The binder covered a largely helical surface of the possible tRNA binding domain-containing protein from Hepatospora eriocheir, where hydrophobic side chains lay among serine and threonine residues, with loops at the edges. All structures and binding effects described here were inferred by computation, not observed in experiments.

Target sequence: MSFDDICKQNLYKFINQCGLCYRTLPISLIITFIYTCNQKLDCNEVLTSKEIEDMNLVIKGDTDLNNFLYLIPKVTRICFYNIYDGHLNVIEQAFLAGVGLQMKSINEVAKEINYSSMGTIRLFQEIFKKTLKK

Starting nanobody (VHH): QVQLQESGGGLVQAGGSLRLSCAASGRTISTYDVAWFRQTPGKEREFVAAILALGGQTLYADSVKGRLTISRGNAKNTVSLQMNVLKPDDTAVYYCAAMRLISGRLDRYWGQGTQVTVSS

The predicted pose of the binder on its target:
């Protein structure tokens, strides 16, 4: 299953709960829907040993994040299940929503929110660390 | 800071029409995406319609498509929701929200709501 296929399936499930087209929404609206919708992602999401291993490789900095983009949709669902806990900052929320729910590229998200793409590996390393602490 | 004030709610018979207005003060809302949500007691807020800042694209929930029209009045700093062929199921408090995410900052503002009641 390609990364694009994974992102479509997960975003489509979430958007069907909200009744909206998934790829044309601005990130600001996506984040607002997450805060206003009952999170029907009843999260029985459990990271597999392979997923944990791959996330740790990214955290260590031994690999290119682009090889592990398949992780982002599931990490997004795990993080947004508990979005009210306040563990994610707005930049982390925006990249997870755009990449993990809307299948936008990291560069597309950076452009949309006027954020430098140079720091995105460190951003996702922090997101993965936060996800693994659960 | 942006303050939003909804108006135009009321009691109407099924099949009737209402026009809601969301007036903004403090800043122009032309650079904000604006959406209407609605809520019945004991339920979550439900998306109704949105008008995007860039390009003026409009979006509608499936339950209201073809009956509701969202539009901007930028000269008056307003967003309006024309509601036609109203059904009892449209009964709710209607809220407008203005949203903008720039440079990692999410600006989001809510109005206080306006009641729409559709009698059978």
């Amino acid at each position: 299953m390609s990364f694009d296929d994974i992102c479509k399936q997960n975003l489509y499930k979430f958007i069907n709960q909200c009744g909206l087209c998934y790829r044309t929404l601005p990130i600001s609206l996506i984040i607002t829907f997450i805060y206003t919708c009952n999170q029907k992602l009843d999260c029985n999401e459990v990271l597999t040993s392979k997923e944990i291993e791959d996330m740790n490789l990214v955290i260590k900095g031994d690999t290119d994040l682009n090889n592990f983009l398949y992780l982002i949709p599931k990490v997004t669902r795990i993080c947004f299940y508990n979005i009210y806990d306040g563990h994610l900052n707005v930049i982390e929320q925006a990249f997870l929503a755009g990449v993990g729910l809307q299948m936008k590229s990291i560069n597309e998200v950076a452009k949309e929110i006027n954020y430098s793409s140079m720091g995105t590996i460190r951003l996702f390393q922090e997101i993965f660390k936060k996800t693994l602490k659960k | 800071q942006v303050q939003l004030q909804e108006s135009g709610g009321g009691l109407v018979q099924a099949g009737g029409s209402l026009r809601l207005s969301c007036a903004a003060s403090g800043r122009t809302i032309s650079t904000y995406d604006v959406a209407w949500f609605r809520q019945t007691p004991g339920k979550e807020r439900e998306f109704v319609a949105a008008i995007l800042a860039l390009g003026g694209q409009t979006l509608y929930a499936d339950s209201v498509k073809g009956r509701l029209t969202i539009s901007r009045g930028n000269a008056k700093n307003t967003v309006s929701l024309q509601m036609n062929v109203l059904k009892p199921d449209d009964t709710a408090v209607y809220y407008c929200a203005a949203m903008r995410l720039i440079s990692g900052r999410l600006d989001r503002y809510w109005g206080q709501g306006t009641q729409v009641t559709v009698s059978s």

Numbering is sequential along each chain, not by an antibody scheme. At the start, the binder's CDR1 and CDR2 met target L25, P26 and S28, its framework lay along target T32 to N38, and CDR3 reached from target I27 and S28 across to V90, I113 and N114. Each step was made from, and compared with, the incumbent, the best design so far.

## Step 1: position 33

D to H at position 33, in CDR1, ranked higher and was carried forward. Histidine kept the packing against target P26 but gave up aspartate's hydrogen bond to target S28. A ring beside the proline, or removal of the negative charge, may have outweighed that bond.

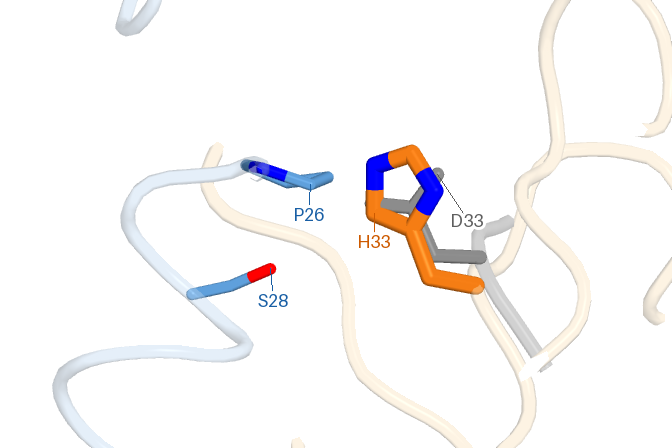
D to H at position 33 near target P26 and S28, with the old side chain gray, the new one orange and target residues blue. Each close-up shows one of several predicted models, with close polar atoms joined by dashes; the discussion ignores those that don't recur across predictions.

## Step 2: positions 33 and 99

H to M at position 33 with M to H at position 99, in CDR3, had a strongly negative predicted effect. Binder H33 had rested on target P26, and M99 on target S28, L29 and T32. The variant could not be placed reliably, leaving no new contacts to interpret.

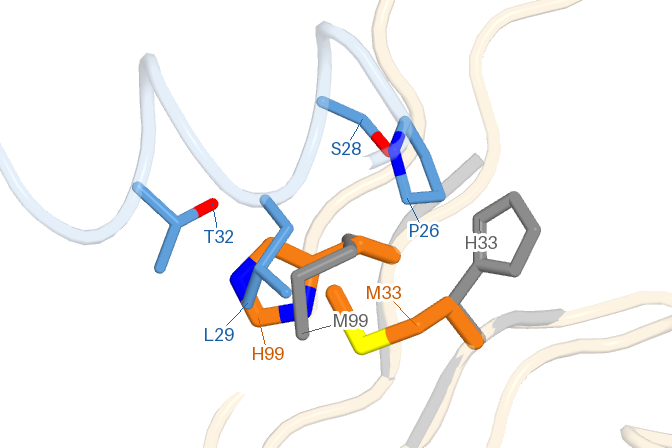
The edits at positions 33 and 99, overlaid on the earlier pose, with target P26, S28, L29 and T32.

## Step 3: positions 103 and 106

Two CDR3 edits, S to I at position 103 and L to I at position 106, together ranked lower. Position 103 lost its backbone hydrogen bond with target I113 and its hydrogen bond to target N114. Position 106 kept target V90 and exchanged S28 for I31. The lost polar links were a plausible cause, though neither edit was isolated.

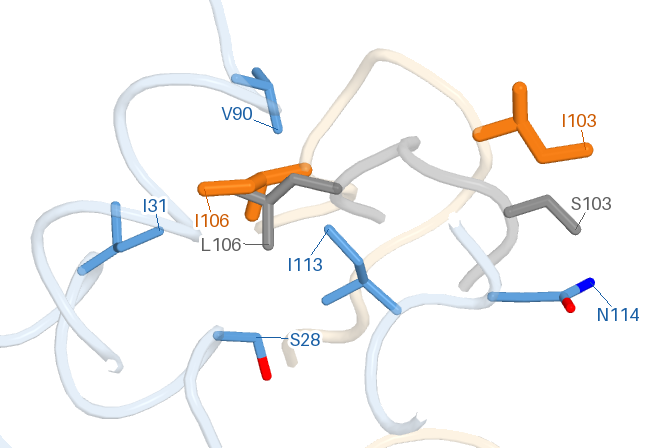
Isoleucines at positions 103 and 106 with target S28, I31, V90, I113 and N114.

## Step 4: position 104

For G to E at position 104, in CDR3, the predicted effect was negative. Glutamate lay against target I91 and Y115, but glycine's backbone hydrogen bond with target I113 disappeared. The loop may have needed glycine's flexibility to approach closely.

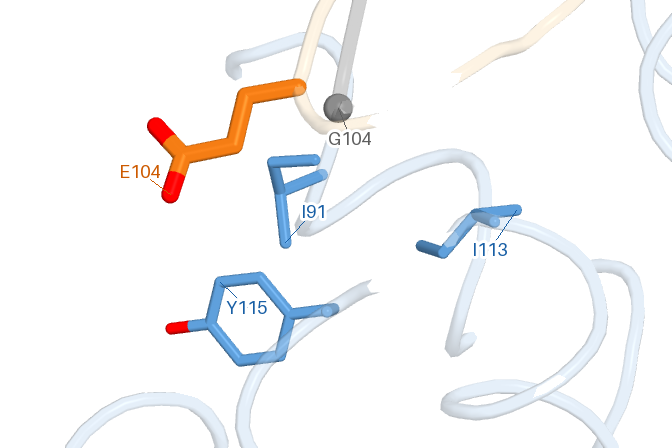
G to E at position 104 with target I91, I113 and Y115.

## Step 5: positions 33, 101 and 108

This step combined H to Y at position 33 with L to F at position 101 and R to H at position 108, both in CDR3. It ranked far lower, with no dependable binding arrangement. The replaced residues had touched target P26, packed against I27 and I113, and hydrogen-bonded to T32, respectively. No single edit could be blamed.

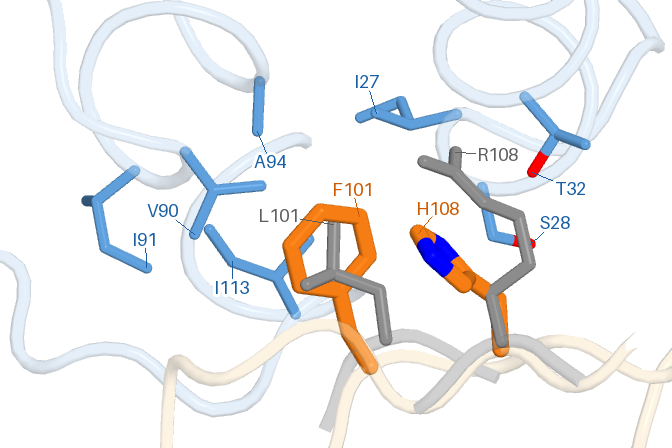
The edits at positions 101 and 108 with target I27, S28, T32 and I113.

## Step 6: positions 33, 59 and 106

H to G at position 33, L to I at position 59 in CDR2, and L to F at position 106 ranked lower. Glycine let go of target P26, isoleucine stayed on target L25, and phenylalanine added target I31. Binder R108 also lost its hydrogen bond to target T32. New packing elsewhere, on target Y35, N38 and A94, apparently did not compensate.

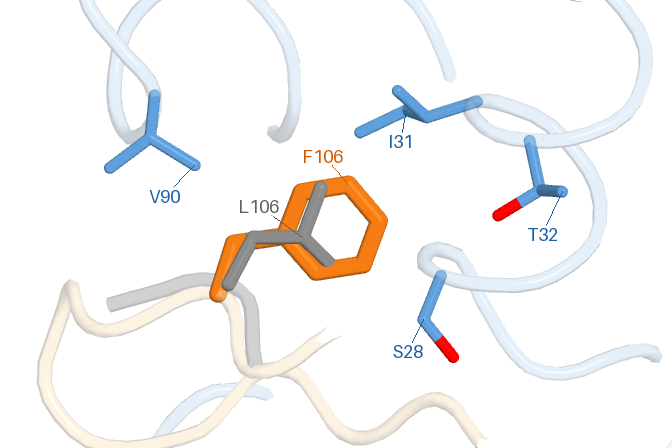
L to F at position 106 with target S28, I31, T32 and V90.

## Step 7: positions 33 and 101

With H to W at position 33 and L to Y at position 101, the predicted effect was strongly negative. The old residues had met target P26, I27 and I113, whereas the variant's placement was uncertain. Tryptophan's bulk, or a tyrosine hydroxyl among nonpolar groups, might have been responsible.

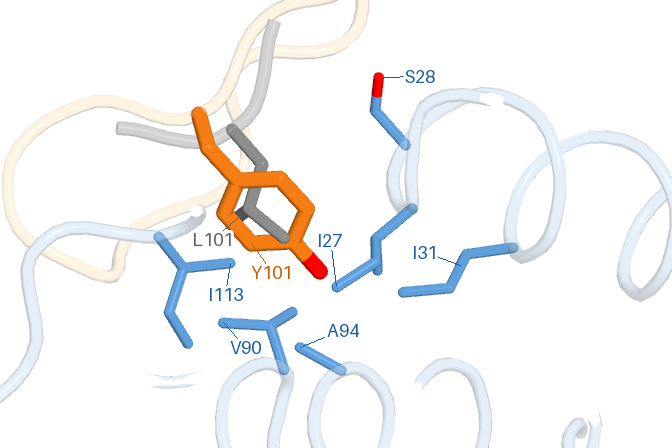
L to Y at position 101 with target I27, I31, V90, A94 and I113.

## Step 8: position 106

L to V at position 106 ranked far lower. Leucine had bridged target S28 and V90, and with valine no trustworthy complex emerged. Valine is shorter and branches nearer the backbone, so reach and shape probably mattered beyond hydrophobicity alone.

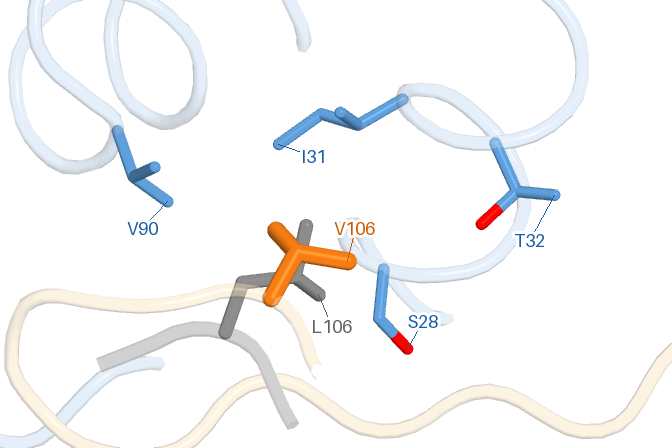
L to V at position 106 with target S28, I31, T32 and V90.

## Step 9: positions 31, 102 and 103

T to D at position 31 in CDR1 accompanied I to S at position 102 and S to N at position 103 in CDR3. The predicted effect was positive, and all three entered the incumbent. Asparagine preserved the hydrogen bonds with target I113 and N114, which binder S102 only brushed. Position 31 still had no stable contact, and binder E44 left target C37. These contacts did not explain the gain.

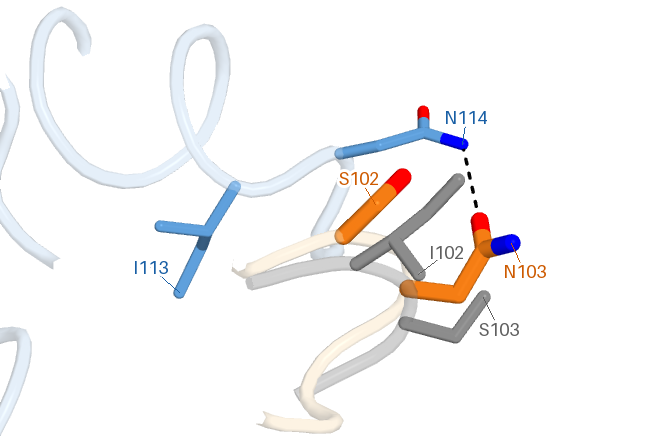
The edits at positions 102 and 103 with target I113 and N114.

## Step 10: position 104

G to L at position 104 ranked lower. Leucine pressed on target I91 and Y115, which glycine had only grazed, but binder N103 lost its backbone bond with target I113, and framework contacts with target T36 and C37 dropped away. As with glutamate, a side chain here seemed to disturb the loop's fit.

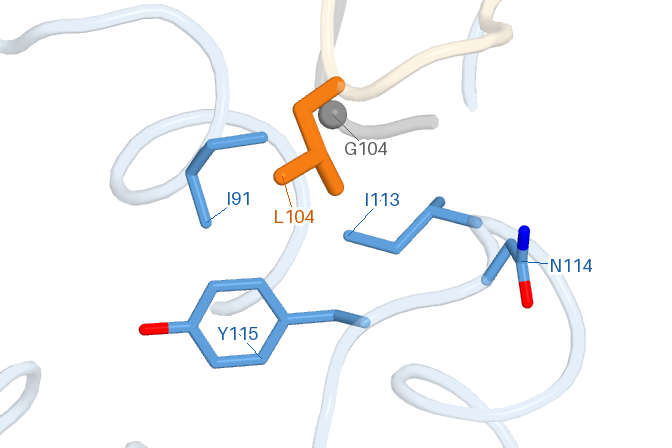
G to L at position 104 with target I91, I113, N114 and Y115.

## Step 11: positions 59 and 104

Pairing L to W at position 59 with G to V at position 104 had a strongly negative predicted effect. Tryptophan extended from target L25 to C18 and C21, and valine met target I91, but binder L106 lost target V90. Earlier steps cast suspicion on replacing the glycine, without clearing the tryptophan.

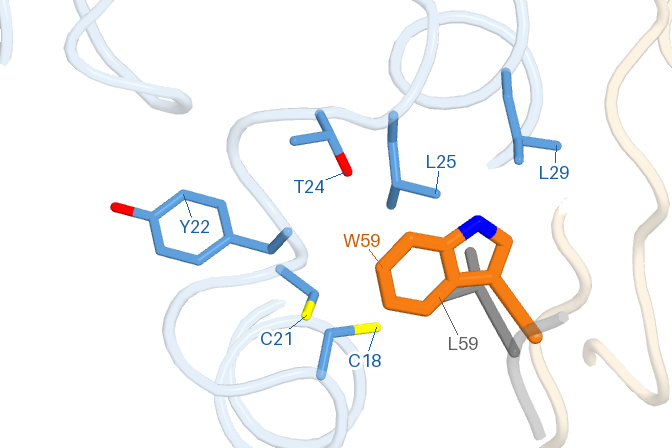
L to W at position 59 with target C18, C21 and L25.

## Step 12: position 50

The variant with A to M at position 50, in CDR2, ranked far lower. Alanine had just reached target L29, and with methionine the binder had no reliable placement. There may have been too little room for a longer side chain.

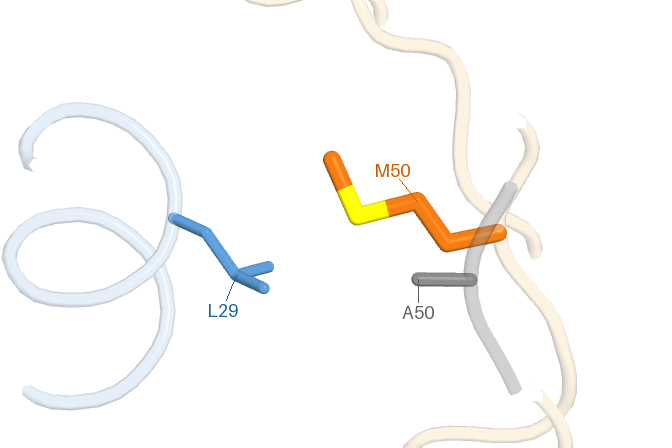
A to M at position 50 with target L29.

## Step 13: positions 54 and 101

L to S at position 54, in CDR2, with L to F at position 101 ranked higher, and both were kept. Phenylalanine retained target I27, S28 and I113 and added I31, V90 and A94, although binder N103 lost its backbone bond with target I113. Position 54 made no lasting contact either way. Fuller hydrophobic packing was a plausible explanation, though the edits were not separated. Step 5 had included the same phenylalanine, showing how much accompanying edits can matter.

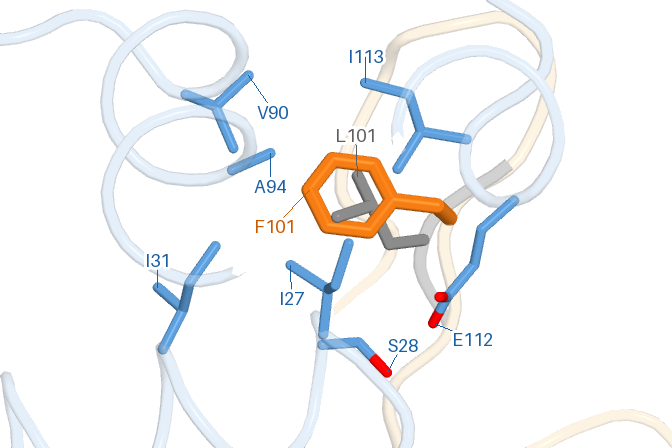
L to F at position 101 with target I27, S28, I31, V90, A94 and I113.

## Step 14: positions 99, 106 and 108

For M to F at position 99, L to F at position 106 and R to N at position 108, the predicted effect was strongly negative. Position 106 kept its partners, but positions 99 and 108 both lost target T32, including arginine's hydrogen bond. Releasing that threonine may have been costly. Binder E44 and A50 also lost packing.

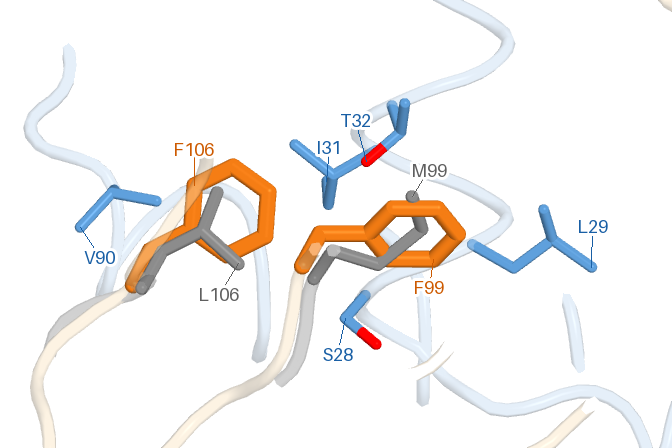
Phenylalanines at positions 99 and 106 with target S28, L29, I31, T32 and V90.

## Step 15: positions 50 and 52

In CDR2, A to Y at position 50 with L to F at position 52 ranked far lower. Tyrosine kept target L29, added P26 and hydrogen-bonded to S28, while phenylalanine stayed on target P26. However, binder F37, E44 and F47 lost target T36, Q39 and F33, respectively, suggesting that the added bulk displaced the framework.

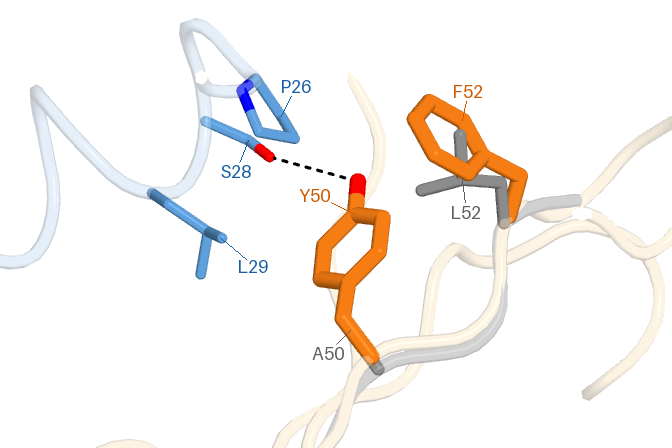
The edits at positions 50 and 52, with the old binder overlaid on the new pose, near target P26, S28 and L29.

## Step 16: positions 33 and 106

H to L at position 33 with L to F at position 106 ranked lower. Position 33 kept target P26 and gained L29, while position 106 lost target I31. Binder A50 left target L29, and framework contacts shifted. This mixed exchange pointed to no single cause.

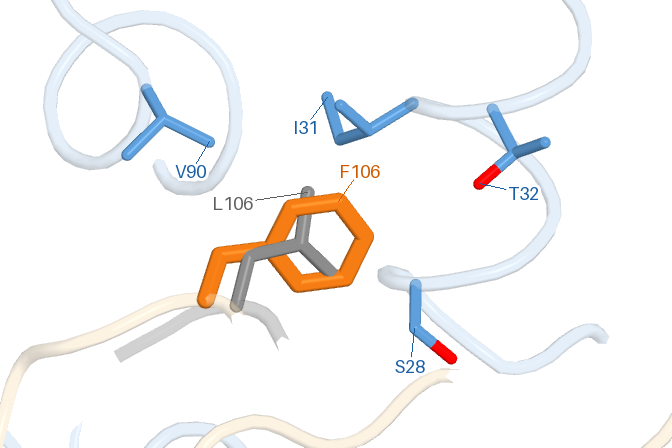
L to F at position 106 with target S28, I31, T32 and V90.

## The final design

The incumbent from step 13 was the best overall and ranked far higher than the start, with a confidently predicted interface. Its new residues were D31, H33, S54, F101, S102 and N103.

Final sequence: QVQLQESGGGLVQAGGSLRLSCAASGRTISDYHVAWFRQTPGKEREFVAAILASGGQTLYADSVKGRLTISRGNAKNTVSLQMNVLKPDDTAVYYCAAMRFSNGRLDRYWGQGTQVTVSS

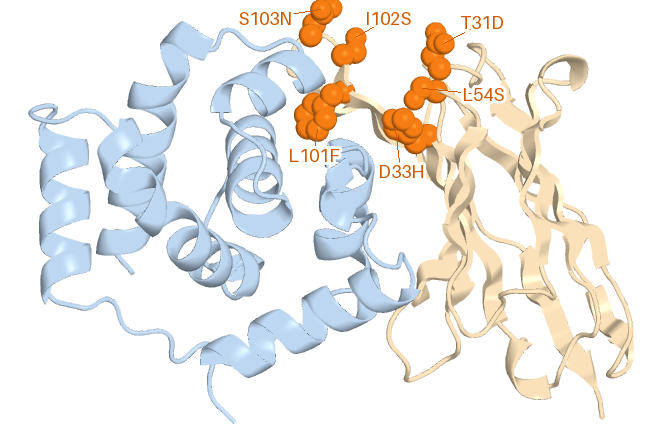
The final complex, with the target pale blue, the binder pale orange and side chains that differ from the start as orange spheres.

The predictions favored a hydrophobic CDR3 core: F101 among target I27, I31, V90, A94 and I113, L106 spanning target S28 to V90, and M99 along target S28, L29 and T32. Hydrogen bonds flanked it, from binder R108 to target T32, polar N103 to target N114, and the G104 backbone to target I113. Binder H33 and L52 covered target P26, L59 met target L25, and the framework aromatics F37, F47 and W110 covered target T32, F33 and T36.

The predictions disfavored adding a side chain at binder position 104, enlarging A50 and shortening L106. Less certainly, since these came only in combinations, they also disfavored other replacements of L106, a hydrophobic residue at position 103, and replacing H33, M99 or R108.